The target is antibiotic biosynthesis monooxygenase from Actinomycetota.

Target sequence: MSKMTIVAKLTVQEGSNDAFTAAFADMLSGVEKNEPGVEMYVLSWDNKHENVAWITELYSNADALEAHGSTDHMKAFGEAIGGLLAGRPEIGRATPVAGVGIEL

Starting minibinder sequence: GDDDVSDEDAEAYISYLFMRIRRLILAILENPGDPKKVKKLSKLLSEGLGELFQYWMYDGGDEDDDDEFDEEADEAFKEILKLLKKLKQ

This is the structural model for those sequences.
């Protein structure tokens, strides 16, 4: 089964970065407790545009990605941050083929 | 499971939730001070914005995303944000 990469670019409303980060931390706690199929899940803030978040994700397989999207903590995350976004996320969905620091 | 929900069903549900949200915000703006409506709005916003976010992130539909719905959803989202700003003033 092929692993899955997600790279998401989210634009957050001015003044909402701290609330977004707090909601992300709550969601990440659920990932750590409940989702062994999530191999990487990282929030980064864009160096040029302060309100742009990058979320980088690695899943063991497509089933792990599907399961993640259906979790209670991901639903709660969406409910917490939906009103903090300034627009639609840009989503890259990819198959990883090579890397360092991860097992493929 | 959730794999029985088509993209068209999810899109229709999101549209429905946003219509209800929009109508409720407008009702509150016209006759403010009803805490039951504000509580109802909070619940609908959480569900509607959460459903839209899930759709954006995890649209499991085929590679043929409907560009018309995406544009309509983006516009509705921006309108809801503007209306929410008015409520906070």
């Amino acid at each position: 089964m092929s692993k899955m990469t997600i790279v998401a670019k989210l634009t957050v409303q001015e003044g909402s970065n701290d609330a977004f980060t707090a909601a992300f931390a709550d969601m990440l706690s659920g990932v750590e407790k409940n989702e062994p199929g999530v191999e990487m899940y990282v929030l980064s803030w864009d160096n040029k545009h302060e309100n742009v978040a990058w979320i980088t994700e690695l899943y063991s397989n497509a089933d792990a990605l599907e399961a993640h999207g259906s979790t209670d903590h991901m639903k709660a995350f969406g409910e917490a941050i939906g009103g903090l976004l300034a627009g639609r996320p840009e989503i890259g969905r990819a198959t990883p083929v090579a890397g360092v620091g991860i097992e493929l | 499971g959730d794999d029985d929900v088509s993209d068209e069903d999810a899109e229709a549900y999101i549209s429905y939730l946003f219509m209800r949200i929009r109508r409720l915000i407008l009702a509150i703006l016209e006759n403010p001070g009803d805490p039951k409506k504000v509580k109802k709005l909070s619940k609908l916003l959480s569900e509607g914005l959460g459903e839209l976010f899930q759709y954006w992130m995890y649209d499991g539909g085929d590679e043929d995303d409907d560009d018309e719905f995406d544009e309509e959803a983006d516009e509705a989202f921006k309108e809801i944000l503007k209306l929410l700003k008015k409520l906070k003033q």

All structures and outcomes described here are computed predictions, not measurements.

The first candidate carries F53I and F77W. The binder's Phe53 lies against target Met74, Phe77, Gly78, Ile81, Leu85 and Pro89, while the binder's own Phe77 covers target Leu85, Ala86 and Gly87. Predicted binding drops sharply, and the starting design remains the running best. No reliable complex emerges. Isoleucine may underfill the broad hydrophobic patch, or tryptophan may crowd the target loop.

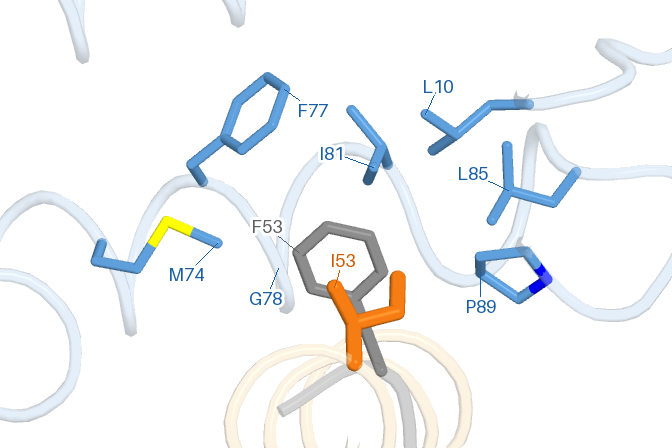
F53I beside target Met74, Phe77 and Ile81, with the old side chain gray, the new one orange and target residues blue. Here and below, any dashes link polar atoms that lie close in one sampled model; only those that persist from model to model count as bonds in the text.

The next candidate combines W56G and M57G. Binder Trp56 rests on target Gly87, Arg88 and Pro89, binder Met57 on Pro89 and Ile91, and both form backbone hydrogen bonds to target Arg93. The pair is expected to lower affinity greatly. The binder has no dependable placement, probably because glycine both removes packing surface and loosens the helix.

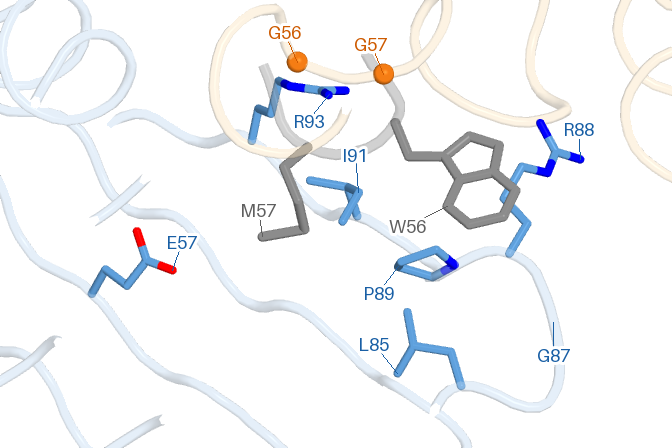
W56G and M57G, laid onto the earlier pose, near target Arg88, Pro89, Ile91 and Arg93.

Y58L and D74E follow. Binder Tyr58 hydrogen-bonds to target His68 and touches His68, Gly69 and Met74; binder Asp74 lies against target Arg88 in a salt bridge. This form is predicted to perform on a par with the running best and is not kept. Leu58 retains only the Gly69 contact and Glu74 preserves the bridge. Shifts elsewhere, such as binder Met57 reaching target Met74, may offset the losses.

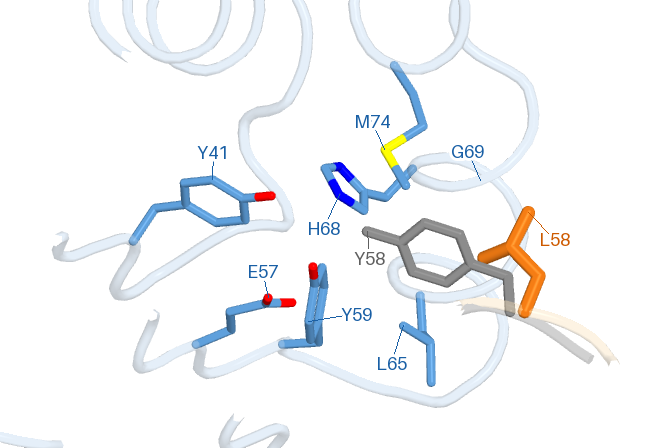
Y58L near target His68, Gly69 and Met74.

K36E alters a binder residue with no steady target contact, and the accompanying D70L replaces an aspartate that touches target Arg88 and forms a salt bridge with it. With these replacements the modelled complex strengthens, and both are carried forward. Leu70 still leans on Arg88, while Glu36 makes no lasting contact. Leucine may suit the arginine's aliphatic stem, though the charge reversal at position 36 could also contribute.

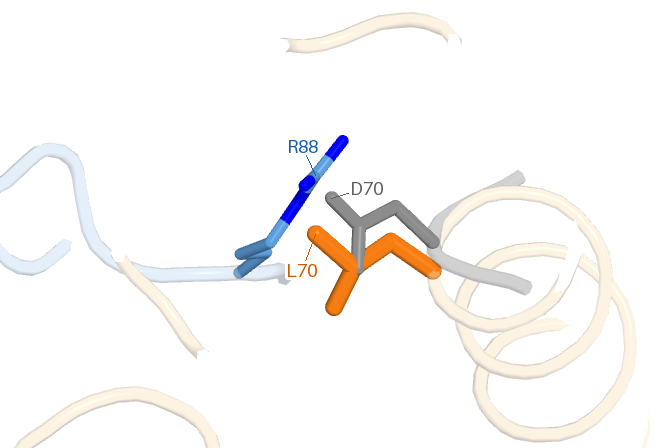
D70L beside target Arg88.

Another candidate pairs G48P with L70A. Binder Gly48 has no regular partner on the target, whereas Leu70 meets target Arg88. Binding drops, according to the model. Ala70 only grazes the arginine, and among other shifts a salt bridge from binder Glu51 to target Lys75 disappears. Either the reduced packing or a proline within the binder's second helix could be responsible.

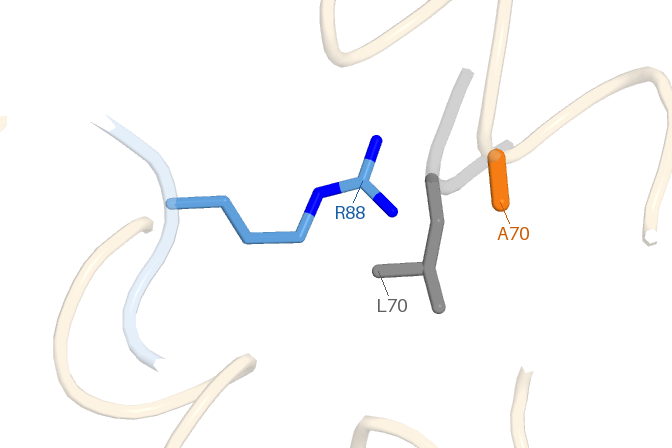
L70A beside target Arg88.

F53Q and D74Q replace the binder ring lying on target Met74, Phe77, Gly78, Ile81 and Leu85, and the aspartate paired with target Arg88. They are expected to lower affinity severely, and the prediction settles on no clear arrangement. A polar amide probably suits the hydrophobic patch poorly, and neutralizing position 74 may add to the cost.

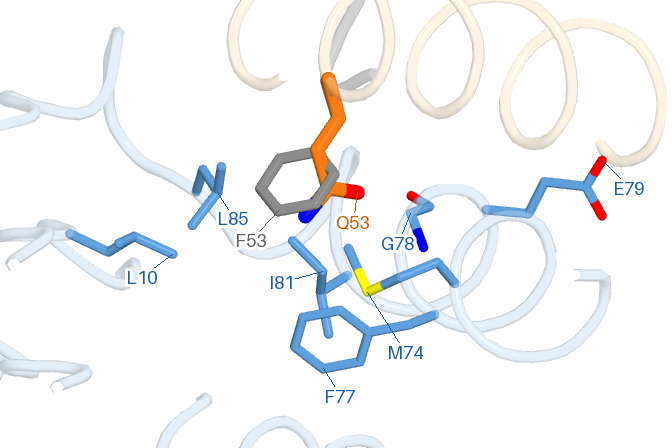
F53Q, laid onto the earlier pose, near target Met74, Phe77, Ile81 and Leu85.

Next come W56V and L81I. Binder Trp56 contacts target Arg88, Pro89 and Arg93, and binder Leu81 touches target Ala86. This form is predicted to perform worse than the running best. Val56 keeps Pro89 and the backbone bond to Arg93 but loses Arg88, while Ile81 adds target Leu85. The binder's Glu51 bridge is also lost. Valine may cover too little of the loop, although the two replacements cannot be separated.

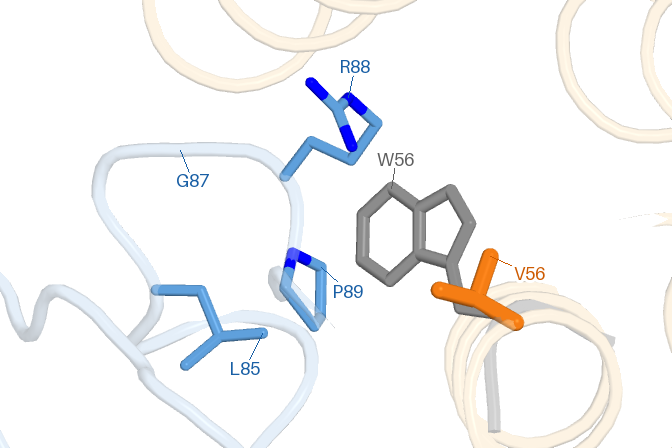
W56V near target Gly87, Arg88 and Pro89.

L49I alone changes the binder leucine resting on target Gly82. Owing to this replacement, the computed complex weakens greatly, leaving no trustworthy contacts to inspect. Isoleucine is as large as leucine but branches closer to the backbone, so it may fit the helix or the shallow glycine surface less well.

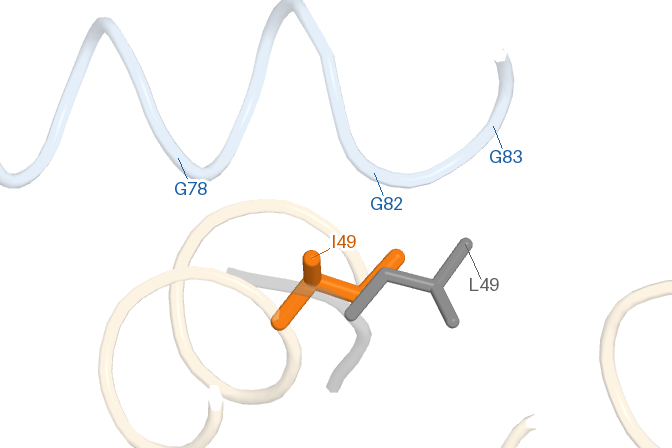
L49I near target Gly78, Gly82 and Gly83.

G50H is tried with M57E. Binder Gly50 just brushes target Gly78 and Glu79, while binder Met57 lies on target Pro89 and Ile91 and bonds through its backbone to Arg93. Predicted binding falls steeply, and the binder's position becomes uncertain. Histidine may crowd the target helix, and glutamate may bring charge onto a nonpolar surface.

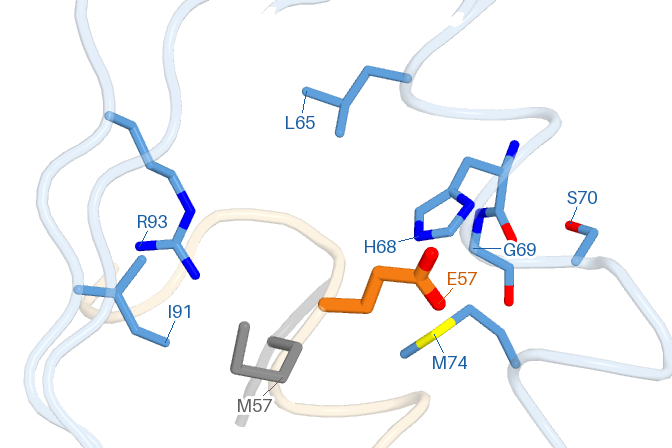
M57E, laid onto the earlier pose, near target His68, Met74, Ile91 and Arg93.

F77N replaces the binder ring spanning target Leu85, Ala86 and Gly87. It is expected to lower affinity by a wide margin. Asn77 scarcely reaches Gly87, which suggests that this stretch of loop needs a large side chain with a nonpolar face.

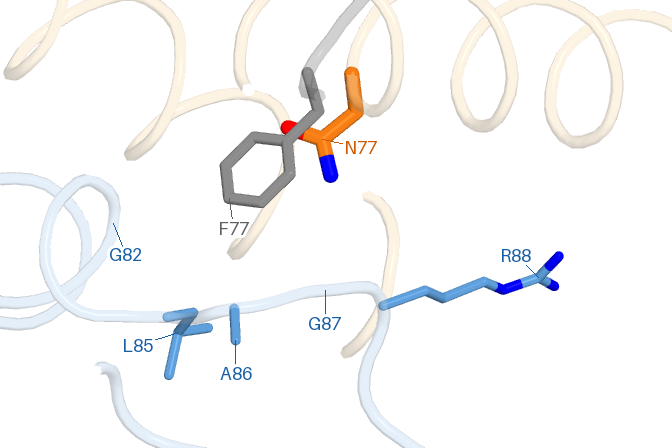
F77N near target Leu85, Ala86 and Gly87.

L49F returns to the binder leucine that touches target Gly82. This form is predicted to perform better than the running best and takes its place. Phe49 covers both Gly82 and Gly83 of the target. Adjacent glycines leave the backbone exposed, and a flat ring plausibly lies along it better than leucine or isoleucine can.

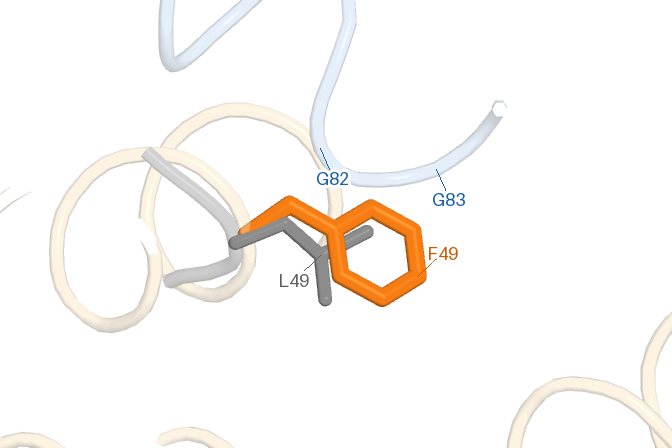
L49F beside target Gly82 and Gly83.

M57E now appears alone, replacing the binder methionine that contacts target Pro89, Ile91 and Arg93. The modelled complex weakens drastically and has no well-defined geometry. This replacement is therefore sufficient for a large loss without G50H. Despite the nearby arginine, the site seems to favor hydrophobic packing over a negative charge.

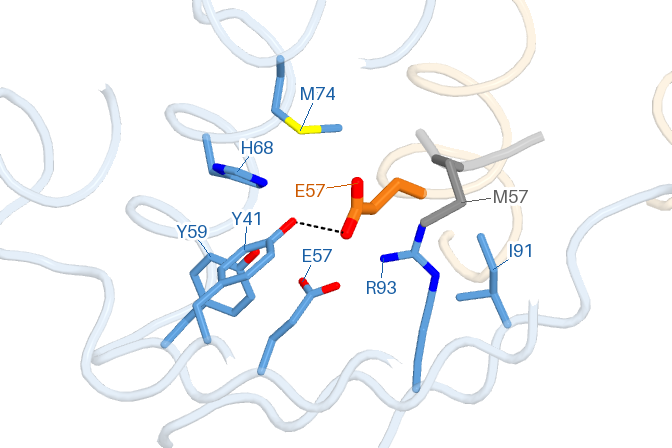
M57E near target Met74, Ile91 and Arg93.

F49Q and L70E alter the binder's ring on target Gly82 and Gly83 and its leucine on target Arg88. Binding drops heavily in the model, with no credible docking. Glutamine lacks the ring's broad face, and glutamate is less hydrophobic than leucine, so lost nonpolar contact at either site is a possible cause.

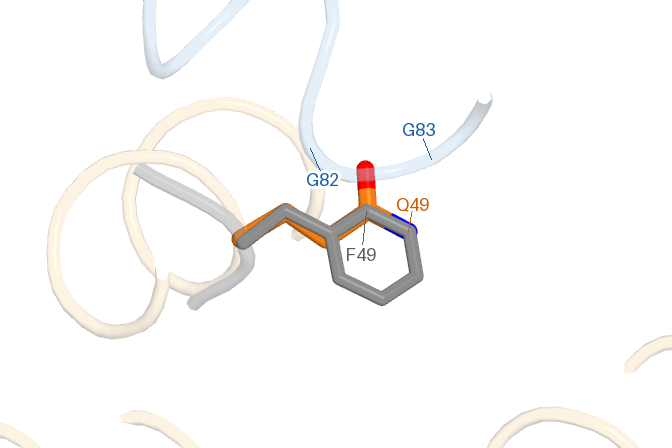
F49Q beside target Gly82 and Gly83.

G50K is combined with L81I. Binder Gly50 skims target Gly78 and Glu79, and binder Leu81 meets target Ala86. The pair is expected to lower affinity. Lys50 reaches target Lys75 and Glu79, while Ile81 trades Ala86 for target Gly83. The contacts do not clearly explain the decline, though L81I also appears in an earlier candidate that fares worse.

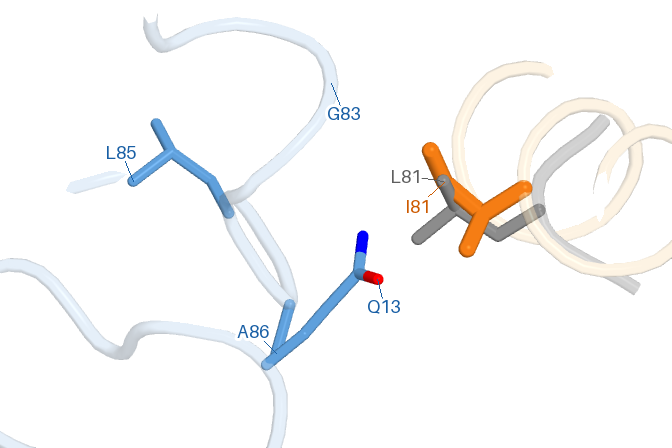
L81I near target Gly83, Leu85 and Ala86.

Q54H and W56Q come together. Binder Gln54 hydrogen-bonds to the backbone of target Gly69, and binder Trp56 contacts target Arg88, Pro89 and Arg93. This form is predicted to perform far worse than the running best and cannot be placed reliably. Loss of the indole is a plausible cause, consistent with the glycine and valine variants, but it is not isolated here.

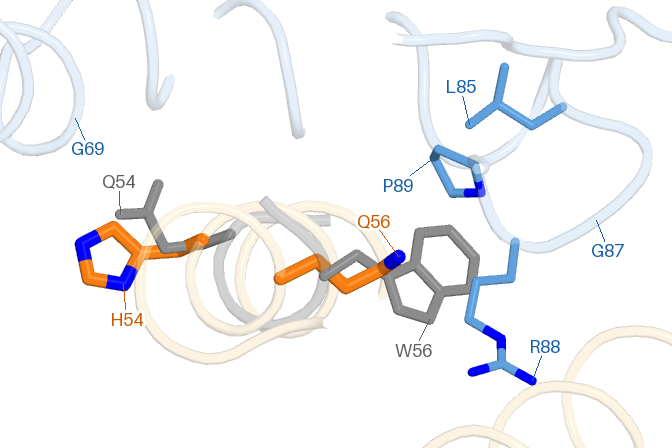
W56Q and Q54H, laid onto the earlier pose, near target Gly69, Arg88 and Pro89.

Q54H is then paired with Y58F. Binder Gln54 bonds to target Gly69, while binder Tyr58 bonds to target His68 and lies against His68, Gly69 and Met74. With these replacements the computed complex strengthens, and both enter the running best. His54 keeps the bond to the Gly69 backbone, and Phe58 keeps the ring's packing without the bond to His68. The hydroxyl thus seems dispensable, although the gain could come from either replacement. The result also points to W56Q as the likelier liability in the preceding candidate.

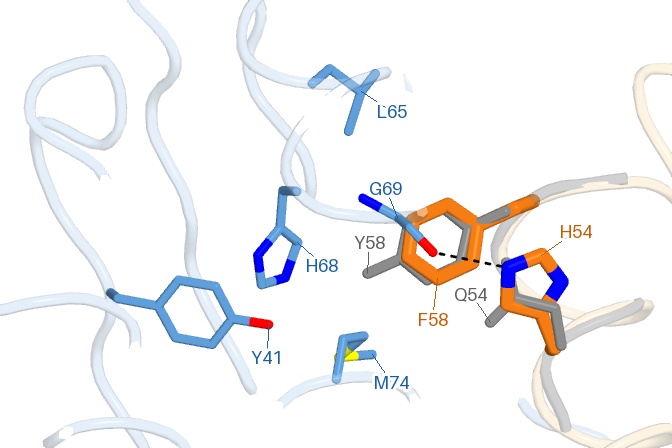
Y58F and Q54H near target His68, Gly69 and Met74.

F77Y and L84Q change the binder ring on target Leu85 and Gly87 and a binder leucine with no persistent target contact. Predicted binding holds roughly steady, and neither is kept. Tyr77 preserves the packing and adds hydrogen bonds to the backbone of target Gly82 and Leu85, while Gln84 remains unengaged. The cost of stripping water from the hydroxyl may cancel the benefit, as may the lost contacts of binder Trp56 with target Gly87 and binder Leu81 with target Ala86.

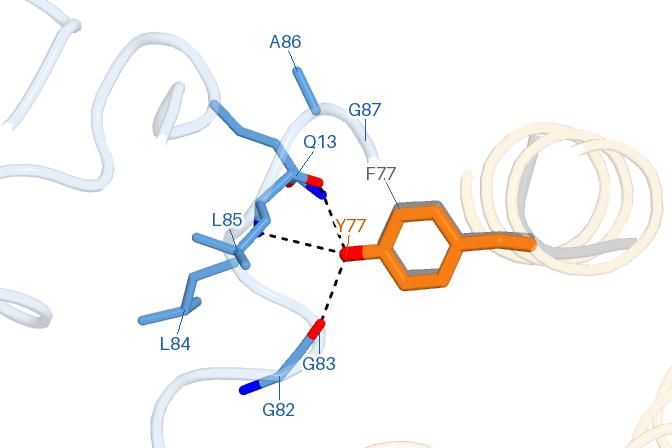
F77Y near target Gly82, Leu85 and Gly87.

W56Q is tried with G61E. Binder Trp56 covers target Gly87, Arg88 and Pro89, and Gly61, in a binder loop, lightly touches target Arg93. The pair is expected to lower affinity greatly, and no convincing complex forms. Removing the tryptophan again seems the likely cause, though the loop may also need glycine's flexibility.

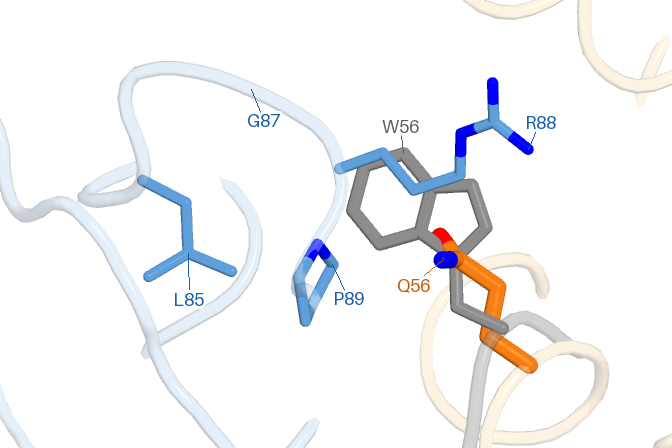
W56Q, laid onto the earlier pose, near target Gly87, Arg88 and Pro89.

The best design overall carries K36E, L49F, Q54H, Y58F and D70L. Its interface is modelled with confidence, and it is predicted to bind far better than the starting design.

Final sequence: GDDDVSDEDAEAYISYLFMRIRRLILAILENPGDPEKVKKLSKLLSEGFGELFHYWMFDGGDEDDDDEFLEEADEAFKEILKLLKKLKQ

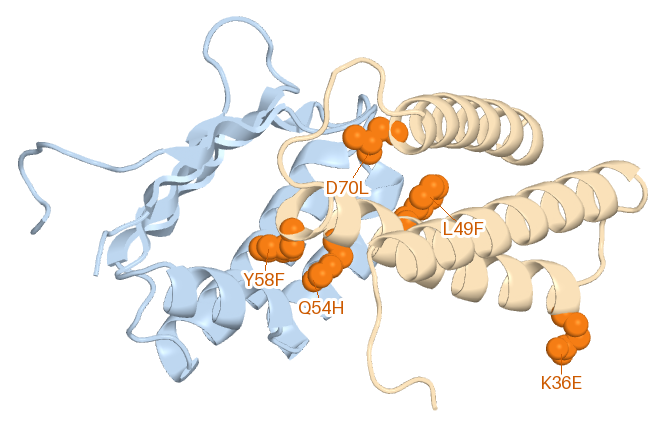
The final complex, with the target pale blue, the binder pale orange and the side chains that differ from the start as orange spheres.

For this target, the predictions favor a largely aromatic face on the binder's second helix. Phe49 covers target Gly82 and Gly83, Phe53 fills the hydrophobic patch around target Met74, Phe77 and Ile81, and Trp56 spans target Gly87 to Pro89. Binder Met57 supplies a nonpolar chain for target Pro89 and Ile91. Near target His68 and Gly69, the favored pairing is a hydrogen-bonding His54 with Phe58, although position 58 appears more tolerant than its neighbors.

On the binder's third helix, they favor an aromatic ring at 77 over target Leu85 and Gly87, leucine at 81 against target Ala86, and leucine at 70 with an acidic residue at 74 around target Arg88. The clearest things to avoid in the binder are isoleucine at 49, glutamate at 57 and asparagine at 77, each tested alone. Paired replacements also argue, less directly, against removing the rings at 53 and 56, enlarging Gly50 or putting proline into the second helix.